# Side-chain substitutions in a minibinder against a bacterial epimerase/dehydratase

## The starting design

The starting design is a 64-residue minibinder that lays two helices against a bacterial NAD-dependent epimerase/dehydratase domain-containing protein.

Target sequence: MSATAIVIGATGLVGAALTDRLAEAPHIEKIITLTRRPAPHASAKVENRVADFARLEDYGELFRGRWLFSCLGTTRRQAGSIEAQRQVDLIMQQQAAELGARGGISHYLLVSSSGASAQSSNPYLKMKGELEEVVRALPYERISIFRPSLLLGERNHLRLGEKLGSWILPLLCTLPGLRRFRPIRGDQVAEKMVQVSTTPGPALEFFSLDEVFPDKNVPS

Starting binder sequence: DKTLENLILAIISFTIAASLLAENKGKGEDDEDLEDAYDHARSDLFGAIRDFLKDNFGIDVPDQ

All structures and effects described here are computed, and none has experimental confirmation.

Helix 1 of the binder presents a largely nonpolar face. Its I8, L9 and I12 gather around target F181, while S13, I16 and A17 meet target L150. Toward the ends of this helix, E5 and E23 form salt bridges with target R180 and K163, respectively. Helix 2 is more polar: its D39 pairs with target R77, D44 pairs with target R86, and D51 hydrogen-bonds to target S120 and S121.

Each variant is made from the best design so far, called the parent, and is compared with it. Substitutions always refer to the binder.

## E23S/R50K

Predicted binding after E23S/R50K is on par with that of the parent. Serine at position 23 gives up the salt bridge to target K163, while binder S19 and L20 gain contact with target L164. On helix 2, lysine only grazes target S121, as arginine did. The salt bridge appears dispensable, although compensating effects could hide its value. The parent is retained.

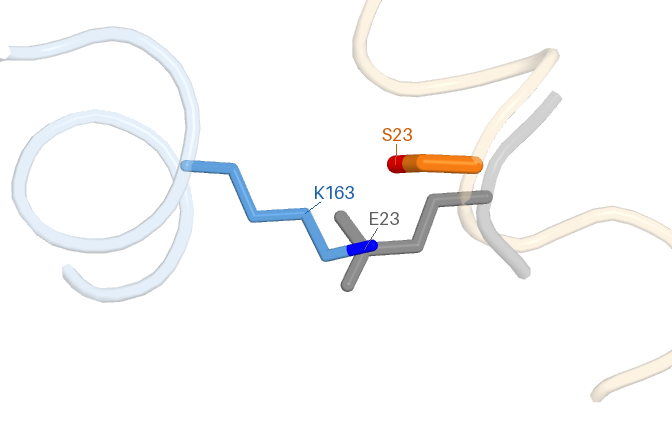
E23S beside target K163, with the old side chain in gray, the new one in orange and the target in blue. The close-ups each come from a single predicted structure, whose polar contacts are dashed; some don't hold up in repeat predictions, and the text doesn't count them.

## L9A/S43D

In the model, L9A/S43D renders the binder less sticky toward the target. In the parent, L9 rests against target F181 and L209, and S43 hydrogen-bonds to target E83 and R86. The variant cannot be placed reliably, so its contacts are unknown. Trimming leucine to alanine plausibly removes useful nonpolar surface, but the two substitutions are not separated here. The pair is set aside.

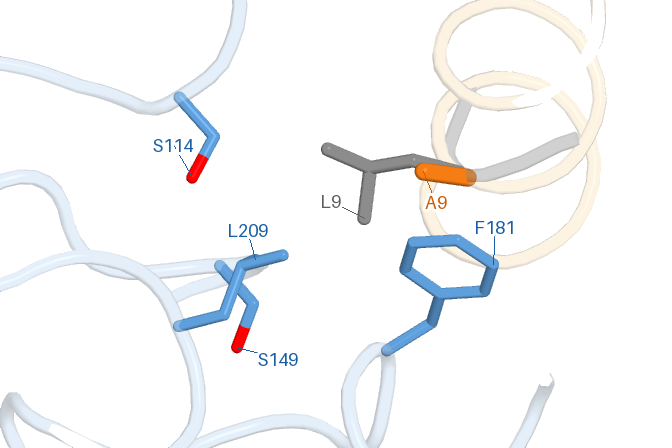
L9A laid onto the parent's pose, with target S114, S149, F181 and L209.

## S13R

Variant S13R is predicted to be strongly affinity-lowering. The small serine sits in the middle of helix 1, against target L150, and no dependable pose emerges with arginine in its place. A long, charged side chain probably fits poorly against this close, nonpolar surface. S13 stays.

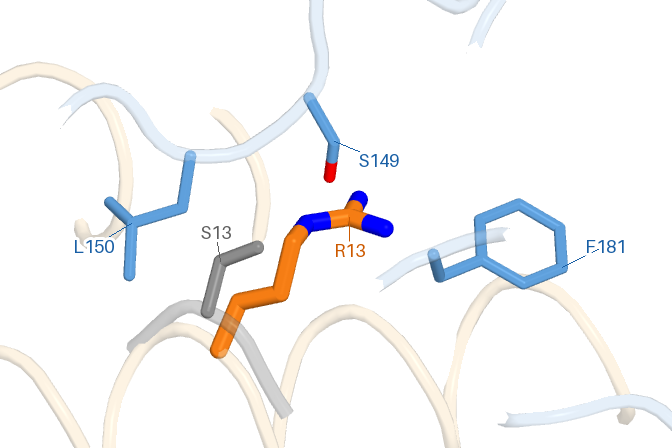
S13R with target S149, L150 and F181.

## E5N

Once E5N is made, the binder is expected to grip the target about as tightly as the parent does. Glutamate near the start of helix 1 pairs with target R180 and leans on F181. The shorter, neutral asparagine loses the F181 contact but hydrogen-bonds to R180, suggesting that a polar partner can serve this arginine without a full charge. With no gain, E5 is kept.

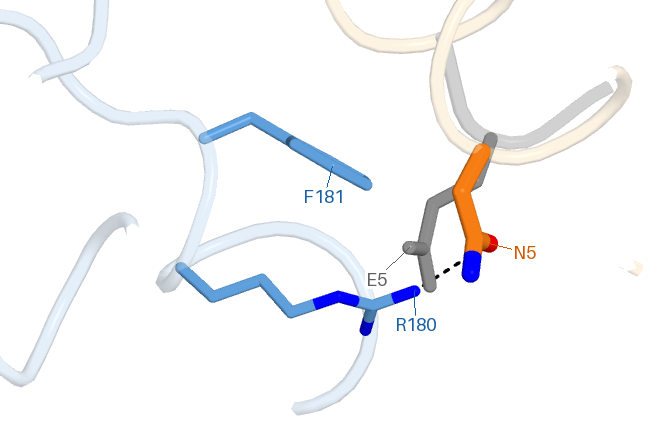
E5N with target R180 and F181.

## H40Q

Modelling H40Q suggests unchanged binding to the target. Histidine on helix 2 lies against target T74, I82 and R86. Glutamine instead hydrogen-bonds to T74 and R86 and rests against R86 and Y124. Its flexible amide seems to exchange one adequate set of contacts for another, and the parent stands.

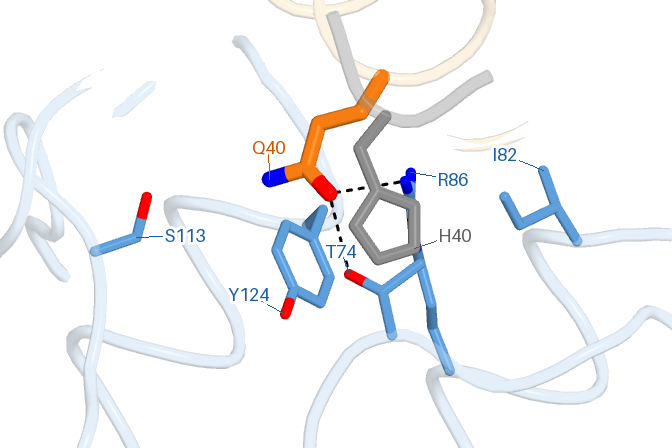
H40Q with target T74, I82, R86, S113 and Y124.

## D36Q

Computed binding after D36Q is level with that of the parent. Aspartate on helix 2 only brushes target T74 and T75, whereas the longer glutamine hydrogen-bonds to the backbone of both. Elsewhere, binder D39 loses its salt bridge to target R77, and binder I16 and H40 lose some packing. These losses may cancel the local gain, and the substitution is not adopted.

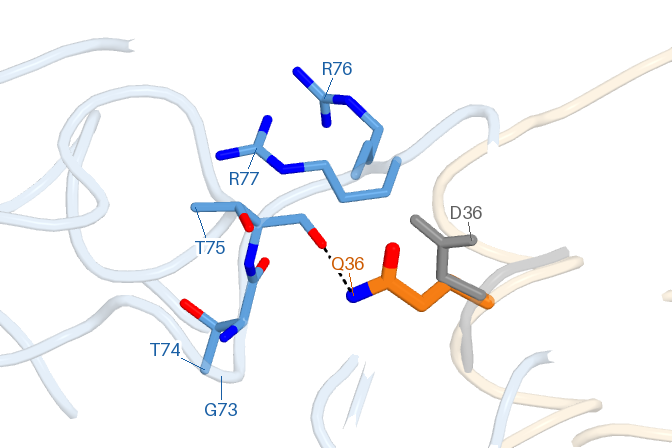
D36Q with target G73, T74, T75, R76 and R77.

## L34H

L34H is predicted to make the binder less sticky toward the target. Leucine, early in helix 2, touches target N156. The histidine variant has no trustworthy pose, so any explanation is tentative: a rigid, polar ring may be a poor replacement for the branched hydrocarbon. L34 remains.

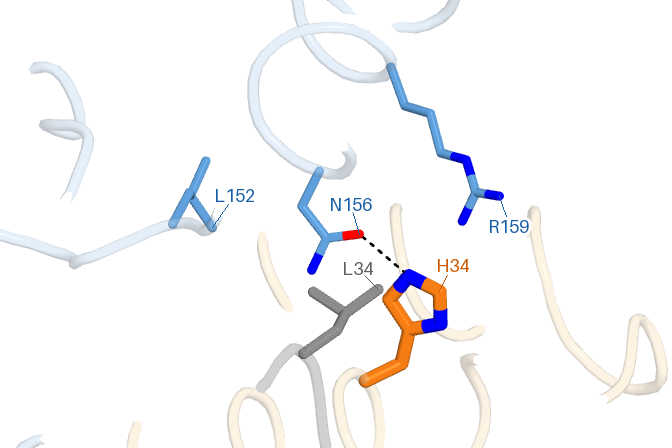
L34H with target L152, N156 and R159.

## S13F

The calculation classes S13F as strongly affinity-lowering. Phenylalanine might seem a natural partner for target L150, which the serine touches, yet the complex can no longer be modelled with confidence. Because a charged and an aromatic replacement both fare badly, lack of room is the likeliest shared cause. Serine is again retained.

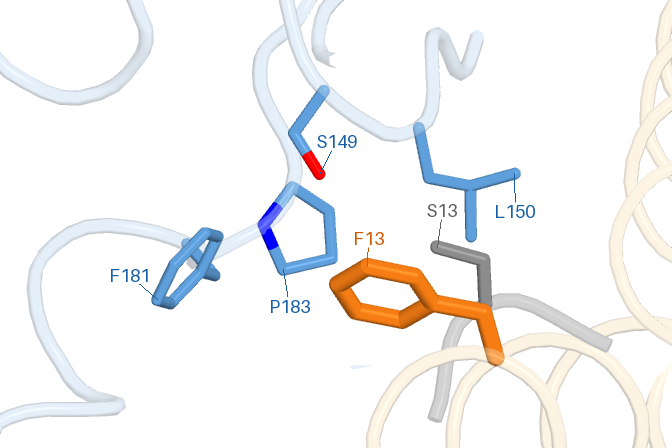
S13F with target S149, L150, F181 and P183.

## A37M

With A37M, the binder is expected to grip the target more tightly than the parent does. Alanine on helix 2 scarcely reaches target L150 and L151, while methionine extends far enough to settle against L150 and L152. Its flexible, nonpolar chain probably fills space that alanine leaves open.

Neighboring contacts also shift. Binder L20 moves from target L152 to N156, binder D30 gains a salt bridge to target R155, and binder E23 loses its bridge to K163. The A37M variant becomes the parent.

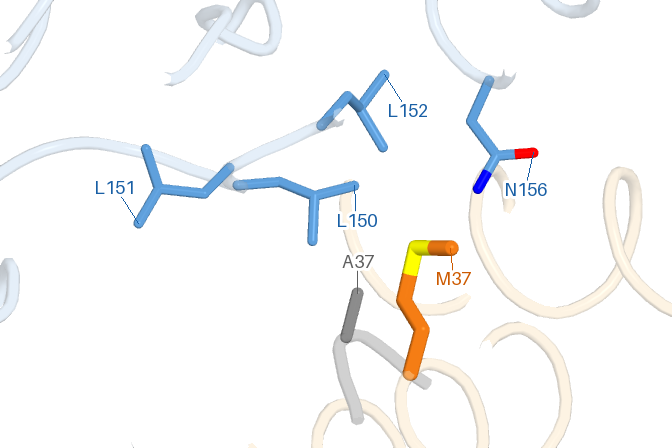
A37M with target L150, L151, L152 and N156.

## D44I

Modelling D44I suggests much better binding to the target. Aspartate on helix 2 forms a salt bridge with target R86, which isoleucine gives up to lie against target L125. Nearby, binder H40 shifts from target I82 and R86 to Y124, and binder S43 gains hydrogen bonding to target N122.

A charged group pays a price for shedding water at an interface, and a salt bridge does not always repay it. Covering L125 with a nonpolar side chain appears to be the better use of this position. D44I is carried forward alongside A37M.

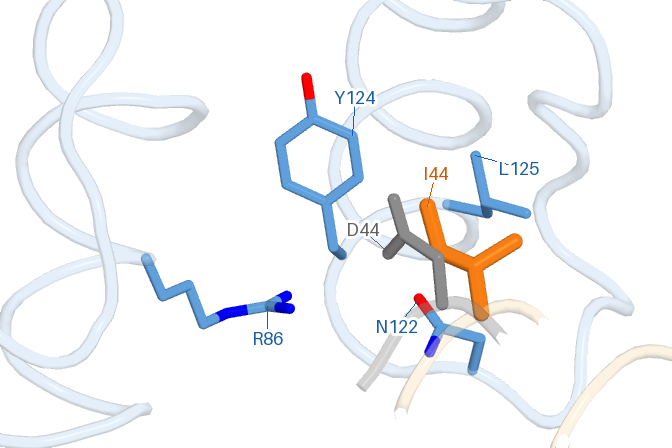
D44I with target R86, N122, Y124 and L125.

## M37L

Predicted binding after M37L matches that of the new parent. Leucine keeps methionine's contact with target L152 but not the one with L150. This suggests that the position needs a nonpolar side chain long enough to reach L152, with some freedom of shape. M37 is kept.

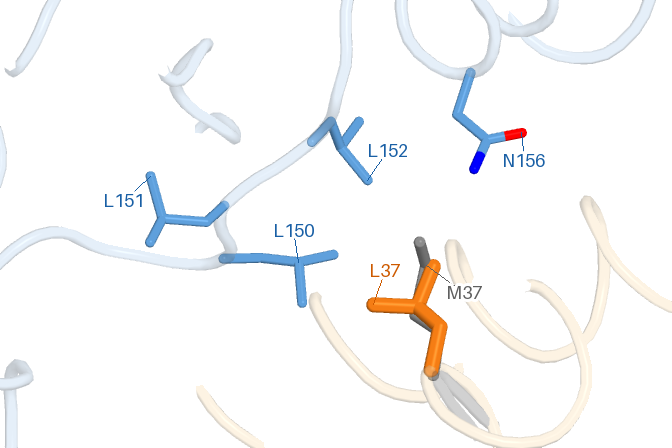
M37L with target L150, L151, L152 and N156.

## E23L

In the model, E23L leaves the binder less sticky toward the target. In this parent, E23 rests against target L164, and leucine touches both L164 and K163. Despite that and some new contacts on helix 2, binder D30 loses its salt bridges to target R155 and R159, and binder L20 parts from target N156. Since serine was tolerated here in an earlier pair, these wider shifts may matter more than the loss of glutamate itself. E23 stays.

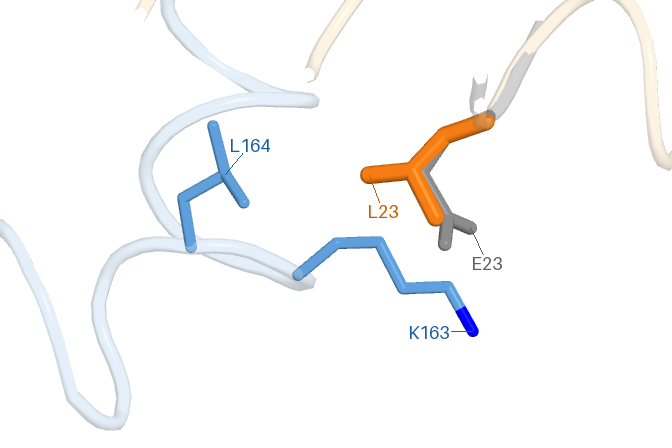
E23L with target K163 and L164.

## H40E/D51I

Variant H40E/D51I is predicted to lower affinity sharply. Glutamate at position 40 preserves the contact with target Y124. Isoleucine at position 51 has no polar side-chain atoms and loses aspartate's hydrogen bonds to target S121. Binder D30 also loses its salt bridges, although E29 gains one to target R155. The loss at S121 is a plausible cause, but the added charge at position 40 may contribute. Neither substitution is kept.

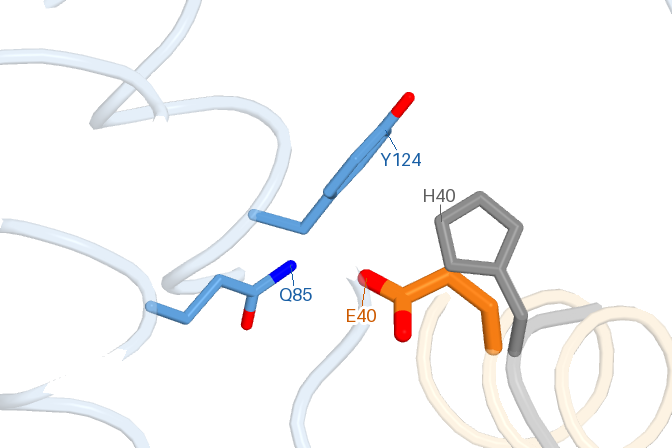
H40E with target Q85 and Y124.

## E5Y

Once E5Y is made, the binder is expected to hold the target far more loosely than the parent does. Tyrosine maintains contact with target F181 but offers nothing in place of the salt bridge to R180. Asparagine, which was tolerated, did the reverse, keeping R180 and releasing F181. The comparison suggests that the polar link matters more, though the bulk of the ring may also hurt. The parent is unchanged.

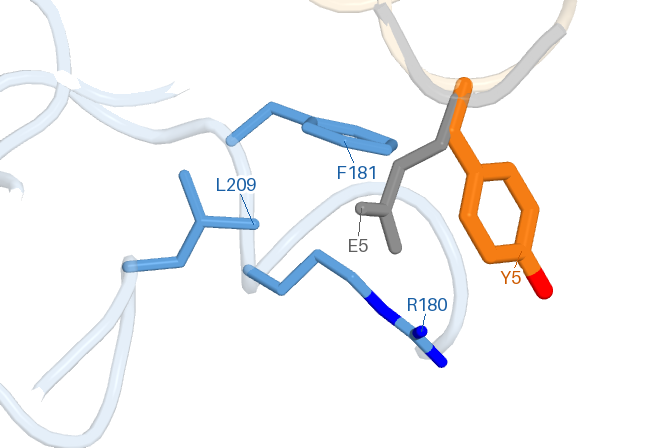
E5Y with target R180, F181 and L209.

## L20Q

Modelling L20Q points to much poorer binding. Leucine on helix 1 lies against target N156 and R159. Glutamine hydrogen-bonds to the N156 backbone and touches L160, but binder N24 loses its hold on target R159, and binder D30 loses its bridge to R155. Binder K27 also approaches the like-charged R159. The new hydrogen bond apparently cannot make up for this disruption, and L20 is retained.

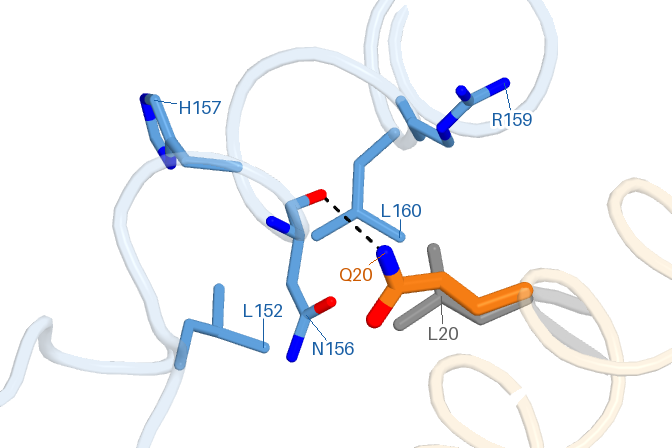
L20Q with target L152, N156, H157, R159 and L160.

## A41Q/S43D

Computed binding after A41Q/S43D is better than that of the parent. On helix 2, A41 has no consistent target contact, whereas glutamine reaches target L150. Aspartate at position 43 forms a salt bridge with target R76 and keeps the backbone hydrogen bond to N122. Binder D36 also trades a bridge to target R77 for hydrogen bonding to Q78.

Both the added packing and the charge pairing may help, and neither substitution can be credited alone. S43D fared worse when paired with L9A, which casts suspicion on L9A, although the parent was different then. A41Q/S43D is carried forward.

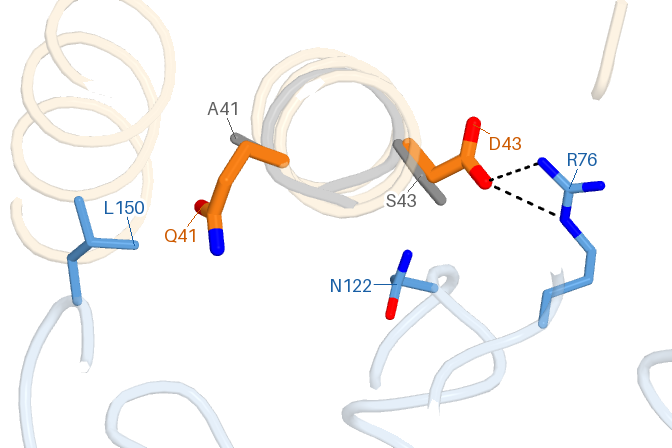
S43D and A41Q with target R76, N122 and L150.

## R50K/D51K

The prediction marks R50K/D51K as affinity-lowering. In the parent, both R50 and D51 hydrogen-bond to target S121, while the lysines only skim it. R50K was tolerated in an earlier pair, which hints that the charge reversal at position 51 is the costlier change. However, R50 had no such hydrogen bond then, so both may contribute. The parent is retained.

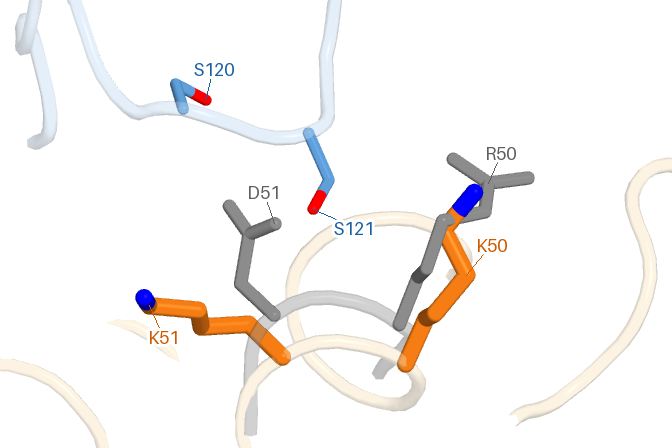
D51K and R50K with target S120 and S121.

## The final design

The best design of the series carries A37M/A41Q/S43D/D44I, all on helix 2. It is predicted to bind far better than the starting design, and its interface is modelled with confidence.

Final binder sequence: DKTLENLILAIISFTIAASLLAENKGKGEDDEDLEDMYDHQRDILFGAIRDFLKDNFGIDVPDQ

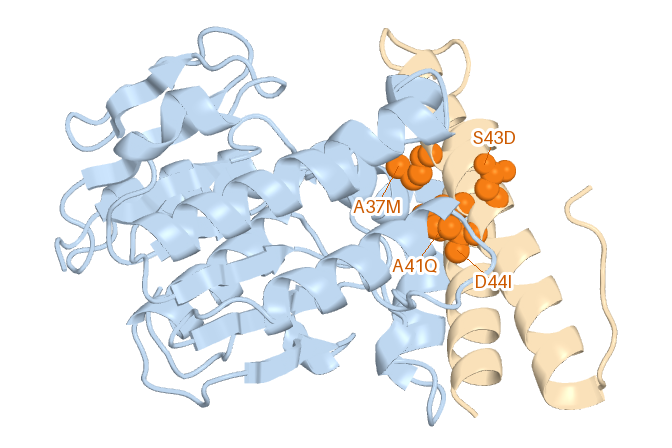
The whole final complex, with the target in pale blue, the binder in pale orange and the side chains of A37M/A41Q/S43D/D44I as orange spheres.

## What this target wants from a binder

The predictions favor a nonpolar center flanked by polar contacts. On helix 1, binder I8, L9 and I12 cover target F181, I16 meets target L150 and L160, and L20 lies along target N156, R159 and L160. Binder position 13 does best small, and position 5 favors a polar side chain that can engage target R180.

On helix 2, the models prefer methionine or leucine at position 37 against target L152, and isoleucine at position 44 against target Y124 and L125. Binder Q41 and D43 are favored as a pair, reaching target L150 and R76. Keeping binder D51 hydrogen-bonded to target S121 also appears useful, though that evidence comes only from paired substitutions.

The predictions argue against bulk at binder position 13, tyrosine at 5, glutamine at 20, leucine at 23 and histidine at 34, and probably against shortening L9. They give little reason to add a hydrogen bond or nonpolar contact when it displaces useful interactions elsewhere.